User: The target is the phosphatase domain-containing polynucleotide kinase (PNKP) protein from Actinomycetes, possibly just one domain of it: MSRPVAVLDIDGTVADVRHRLHLLDSDSPSKWADFFDAAGDDEVLPQGAELAHKLAADHDIVWLTGRPARIMELTRRWLAEQGLPPGALLMQREGDKRPARVVKLERIQELQYRHTVVMIVDDDPRVVRHLREAGLPVHQATWSPWTPRHGNEDEVAPGGARYLSSFQNGDTGPTPPPSG

The starting design is a 69-residue minibinder: MKLTKKELAEYNARRLEKLYEEYKSNPKYEGKSKEMILMYIASDVKDPSLRKFTAKEINKVQDEEIAAQ

Where does it sit?

Reply: Its second and third helices lie against a target helix carrying Leu51 and Lys54 and strands carrying Val118 and His139, with target Arg132 nearby. Every structure and outcome here is a computed prediction, and none comes from an experiment.

User: What does asparagine in place of binder Ala55 do?

Reply: Ala55, in helix 3, only grazes target His139. Computed binding goes up sharply, and this variant becomes the incumbent, the design that further mutations build on. Asn55 packs against His139 and hydrogen-bonds to it, so a longer polar side chain probably bridges a gap that alanine leaves.

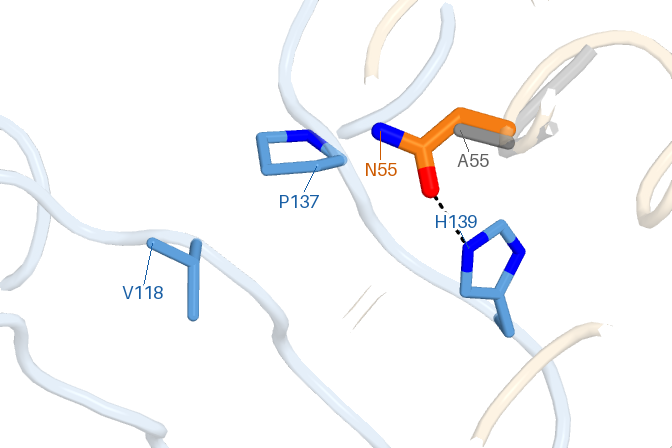
Asparagine (orange) replaces binder Ala55 (gray), with target Val118, Pro137 and His139 in blue. These views use one predicted model apiece and draw its polar contacts as dashes; a bond that most other predictions lack is treated as absent in the text.

User: What about valine in place of Ser43, with methionine in place of Ile58?

Reply: Ser43, in helix 2, makes a backbone hydrogen bond to target His59, and Ile58, in helix 3, rests on target His139. The pair ranks far worse. Both new residues reach target Met119, but binder Glu35 and Met36 lose target Thr142 and Trp143, respectively. The added bulk may shift helix 2.

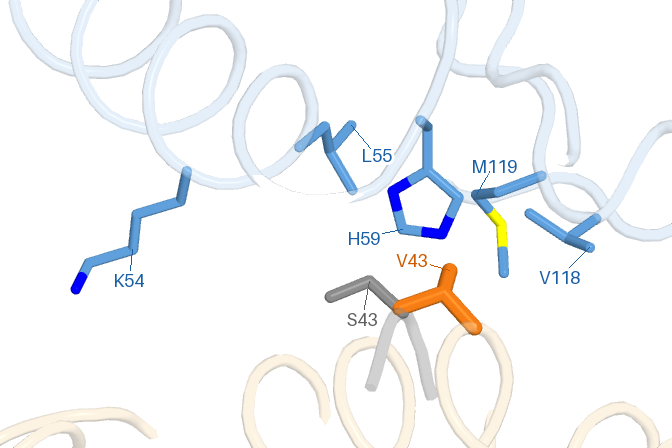
Valine replaces binder Ser43 near target Leu55, His59, Val118 and Met119.

User: And tyrosine in place of Asn59?

Reply: Asn59, in helix 3, hydrogen-bonds to target Arg132 and His139. The calculation strongly disfavors this mutation. Tyrosine lies against both and bonds to the backbone of target Leu136, which apparently does not make up for the original hydrogen bonds.

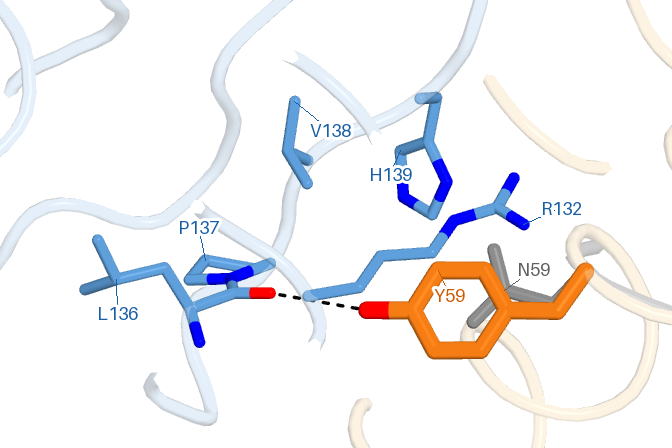
Tyrosine replaces binder Asn59 beside target Arg132, Leu136 and His139.

User: How does tyrosine in place of Gln62 fare?

Reply: Gln62, in helix 3, touches target His139, Gln140 and Thr142 and hydrogen-bonds to the Gln140 backbone. The variant scores far below the incumbent and has no reliable placement. A rigid ring may be unable to reproduce the fit of the slender amide.

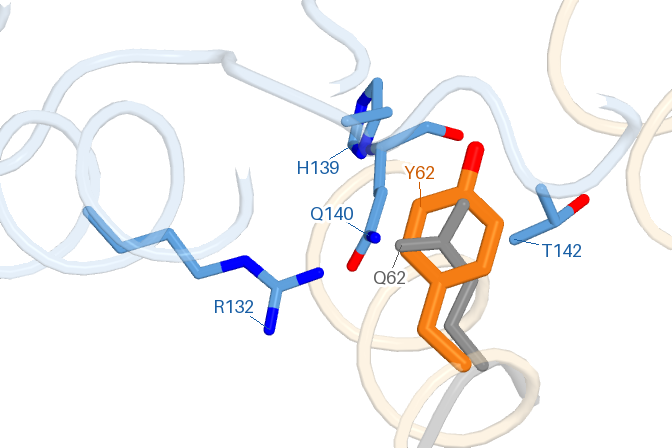
Tyrosine replaces binder Gln62, overlaid on the earlier pose near target His139, Gln140 and Thr142.

User: Suppose we put isoleucine in place of Tyr40 and threonine in place of Asp44?

Reply: In helix 2, Tyr40 lies against target Leu51 and Lys54, while Asp44 forms a salt bridge with Lys54 and sits near the like-charged target Asp58. Computed binding goes down steeply. Neither replacement keeps a stable contact, so giving up both the ring and the charge probably loosens this side.

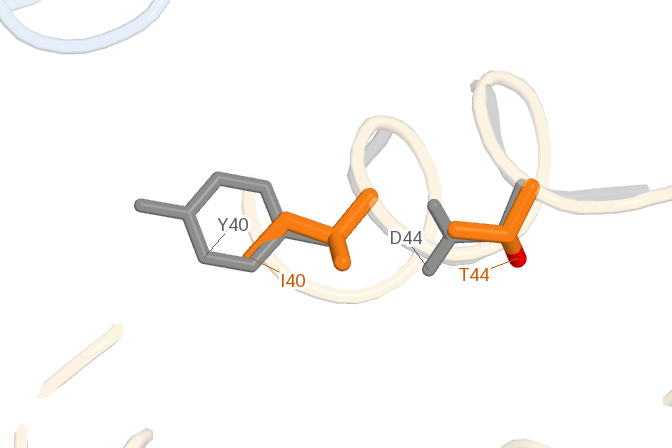
Isoleucine and threonine replace binder Tyr40 and Asp44, with the old binder overlaid on the new pose.

User: What about methionine in place of Ile58 alone?

Reply: Ile58 leans on target His139. By the model, this variant is far less likely to bind. It settles into no trustworthy pose, so there are no contacts to explain why.

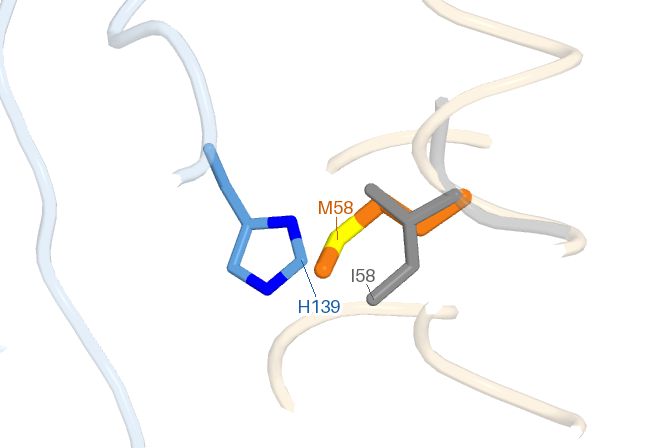
Methionine replaces binder Ile58 beside target His139.

User: The next step puts alanine in place of Lys28 and serine in place of Glu35. What happens?

Reply: Lys28, in a loop, has no lasting target contact, while Glu35, in helix 2, hydrogen-bonds to target Thr142. The pair ranks better and is carried forward. Ala28 brushes target Glu50, Ser35 holds no contact, and binder Met39 gains target Val121. These contacts do not clearly explain the gain, and neither mutation can take sole credit.

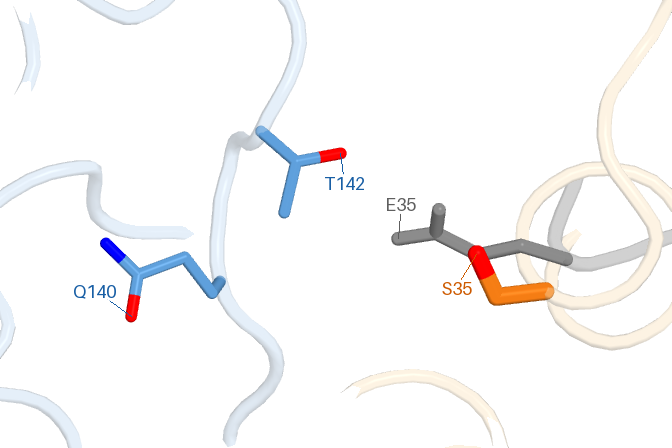
Serine replaces binder Glu35 near target Gln140 and Thr142.

User: And valine in place of Ser43, with glutamate in place of Asp63?

Reply: Ser43 now skims target Lys54, Leu55, His59 and Met119, and Asp63, in helix 3, forms a salt bridge with target Arg132. This variant scores far below the incumbent. Glutamate keeps the bridge, while valine presses on target Lys54, Leu55 and Met119. Crowding by the branched valine is plausible, though it is never tested alone.

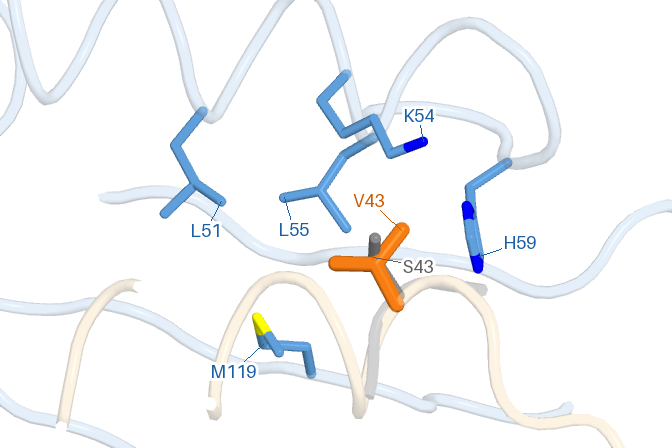
Valine replaces binder Ser43 among target Lys54, Leu55 and Met119.

User: What of isoleucine in place of Ala28, with threonine in place of Ser43?

Reply: Both old residues make only the light contacts just described. Computed binding is essentially unchanged, and the incumbent stays. Ile28 finds no steady partner, and Thr43 meets target Lys54 and Leu55. Threonine is shaped like valine, so its hydroxyl may be what makes it tolerable.

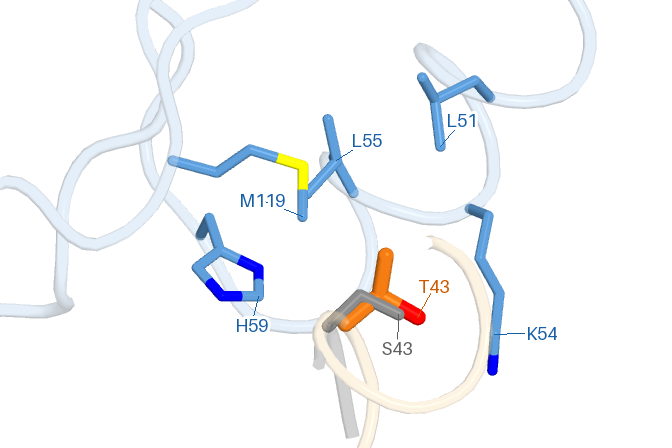
Threonine replaces binder Ser43 near target Lys54, Leu55 and His59.

User: What does methionine in place of Ile58 do in the present incumbent?

Reply: Ile58 still rests on target His139. The calculation favors the mutation, and it is kept. Met58 spans target Met119 and His139, and binder Ala28 and Tyr29 engage target Lys54, although binder Asp44 loses its salt bridge and Asn55 its hydrogen bond. The same mutation ranks far worse without Ala28 and Ser35, so its value seems to depend on how the rest of the binder sits.

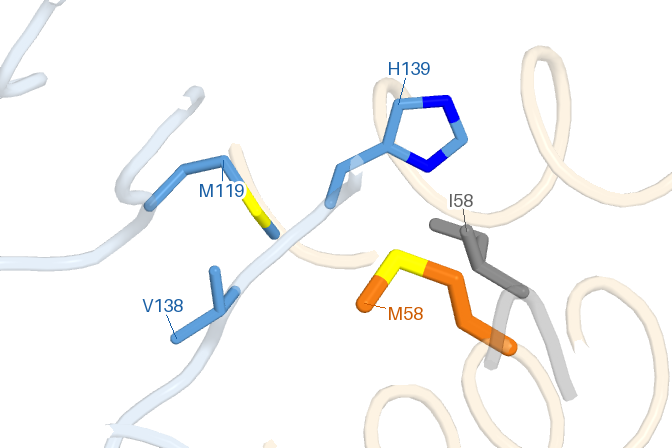
Methionine replaces binder Ile58 near target Met119, Val138 and His139.

User: How about tryptophan in place of Ser43?

Reply: Here Ser43 makes a backbone hydrogen bond to target His59. Computed binding goes down a long way, and no dependable pose emerges. The indole ring is probably too large for this space.

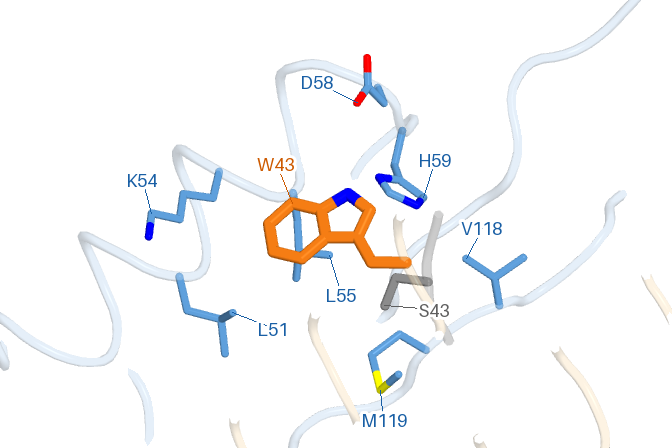
Tryptophan replaces binder Ser43 amid target Lys54, Leu55, His59 and Met119.

User: And methionine in place of both Ser43 and Arg51?

Reply: Ser43 has that same bond, and Arg51, in helix 3, lies on target Val118. The pair is heavily disfavored by the calculation. Met43 contacts target Leu55, His59 and Met119, but Met51 holds nothing, and binder Met36 and Met39 leave target Leu51. Crowding at 43, the lost arginine contact, or both could be responsible.

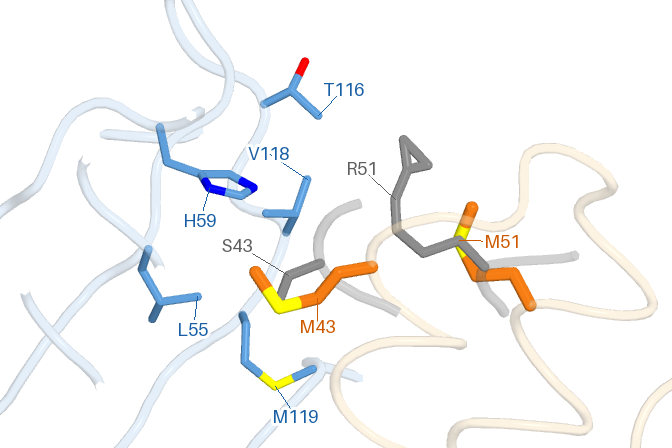
Methionines replace binder Ser43 and Arg51 near target Leu55, His59, Val118 and Met119.

User: What happens with histidine in place of Gln62?

Reply: Gln62 now hydrogen-bonds to target Arg132, His139 and the Gln140 backbone. Histidine ranks far worse, with no convincing placement. Although polar, its ring likely cannot position donors and acceptors as glutamine does.

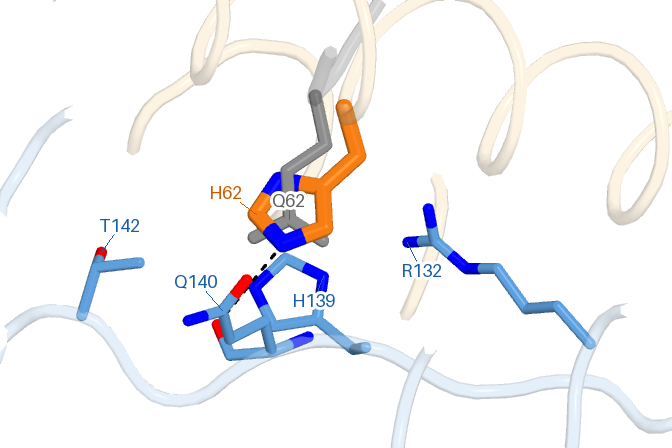
Histidine replaces binder Gln62 beside target Arg132, His139 and Gln140.

User: What about aspartate in place of Met36, with glutamate in place of Gln62?

Reply: Met36, in helix 2, nestles against target Leu51, His139 and Trp143, and Gln62 holds its polar network. The model makes this pair far less likely to bind and cannot place it reliably. Aspartate would put charge in a largely nonpolar patch, and glutamate lacks the amide's hydrogen-bond donor. Either might be costly.

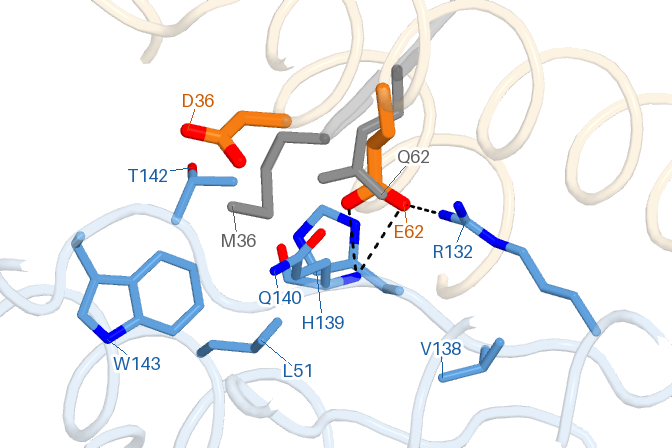
Aspartate and glutamate replace binder Met36 and Gln62 near target Leu51, Arg132, His139 and Trp143.

User: And aspartate in place of Tyr29, with leucine in place of Asn55?

Reply: Tyr29, in the loop, leans on target Lys54, and Asn55 now touches target Pro137. The variant scores below the incumbent. Asp29 forms a salt bridge with Lys54 and leucine keeps the proline contact, but binder Ala28 loses its bond to Lys54 and Met36 leaves target His139. The new charge pair may not repay those losses.

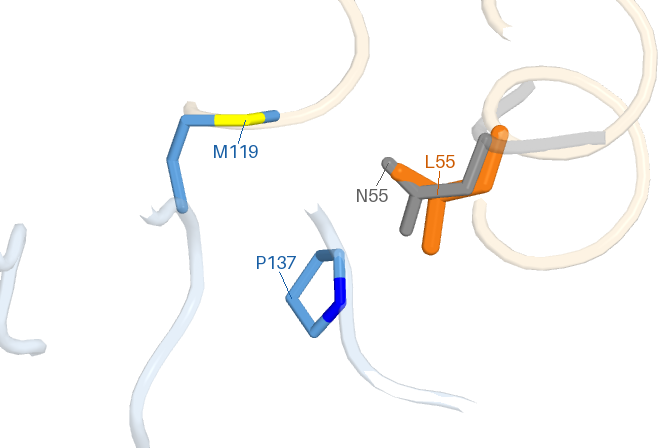
Leucine replaces binder Asn55 near target Met119 and Pro137.

User: What does glutamine in place of Ala28 do?

Reply: Ala28 hydrogen-bonds to target Lys54 through its backbone. This step ranks about level and is not kept. Glutamine retains the bond and adds some packing against Lys54, which suggests that the side chain matters little here.

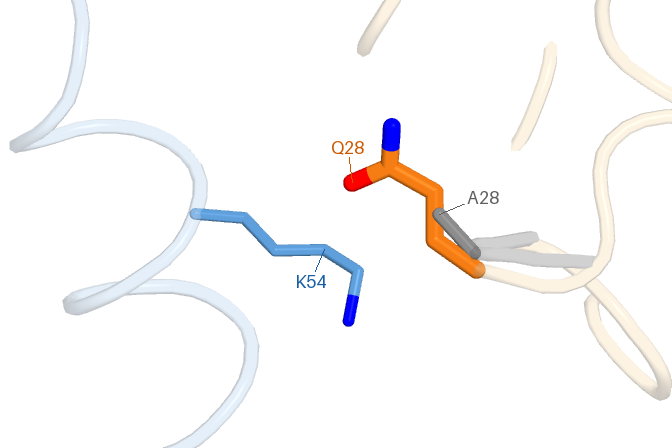
Glutamine replaces binder Ala28 beside target Lys54.

User: How about tyrosine in place of Asn55, with tryptophan in place of Asn59?

Reply: Asn55 touches target Pro137, and Asn59 hydrogen-bonds to target Arg132. Computed binding holds roughly steady, so the incumbent remains. Tyr55 and Trp59 bond to the backbones of target Val118 and Val138, respectively, while binder positions 59 and 62 lose their hydrogen bonds to Arg132. Gains and losses may cancel.

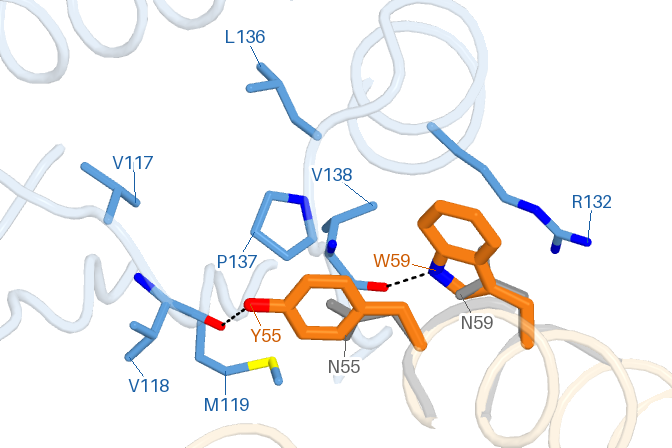
Tyrosine and tryptophan replace binder Asn55 and Asn59 near target Val118, Arg132, Pro137 and Val138.

User: And glycine in place of Arg51, with arginine in place of Gln62?

Reply: Arg51 covers target Val118, and Gln62 bonds to target Arg132, His139 and Gln140. The pair ranks far worse and yields no credible pose. Glycine may weaken the helix, and the new arginine may be repelled by Arg132, but the effects cannot be separated.

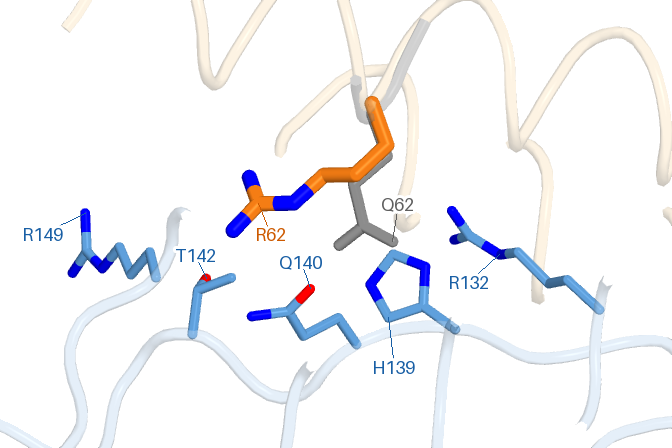
Arginine replaces binder Gln62, overlaid on the earlier pose near target Arg132, His139 and Gln140.

User: Which design ranks best overall?

Reply: The one carrying Ala28, Ser35, Asn55 and Met58, which scores far above the start and has a confidently predicted interface: MKLTKKELAEYNARRLEKLYEEYKSNPAYEGKSKSMILMYIASDVKDPSLRKFTNKEMNKVQDEEIAAQ

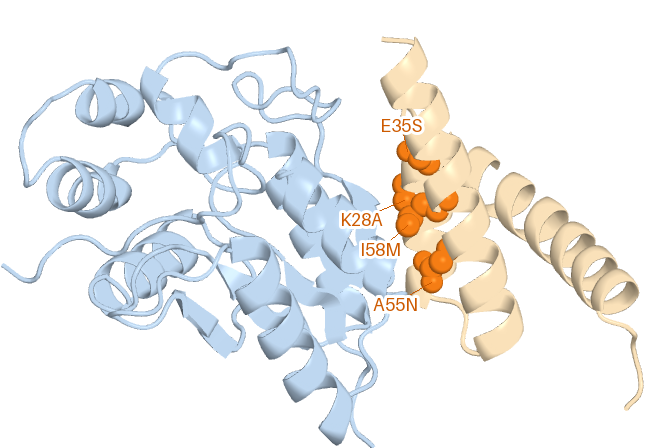
The final complex shows the target in pale blue and the binder in pale orange, with side chains that differ from the start as orange spheres.

User: So what does this target want from a binder?

Reply: The predictions favor a nonpolar center, with binder Met36, Met39, Tyr40 and Met58 covering target Leu51, Leu55, Met119, His139 and Trp143. Methionine at 58 is favored only once Ala28 and Ser35 are present.

Beside that center they favor a polar face on helix 3, where binder Asn59, Gln62 and Asp63 meet target Arg132 and the glutamine also bonds to the target strand. Every variant that replaces Gln62 ranks far worse. At binder position 55, asparagine is strongly preferred to alanine. Aromatics at 55 and 59 together are tolerated, though tyrosine at 59 alone is strongly disfavored.

Binder position 43 seems to suit a small hydroxyl side chain, while 28 accepts several kinds. The calculations argue against variants with nonpolar or bulky residues at 43, and, on the evidence of paired mutations only, against aspartate at 36, removing Arg51, or giving up Tyr40 and Asp44 together.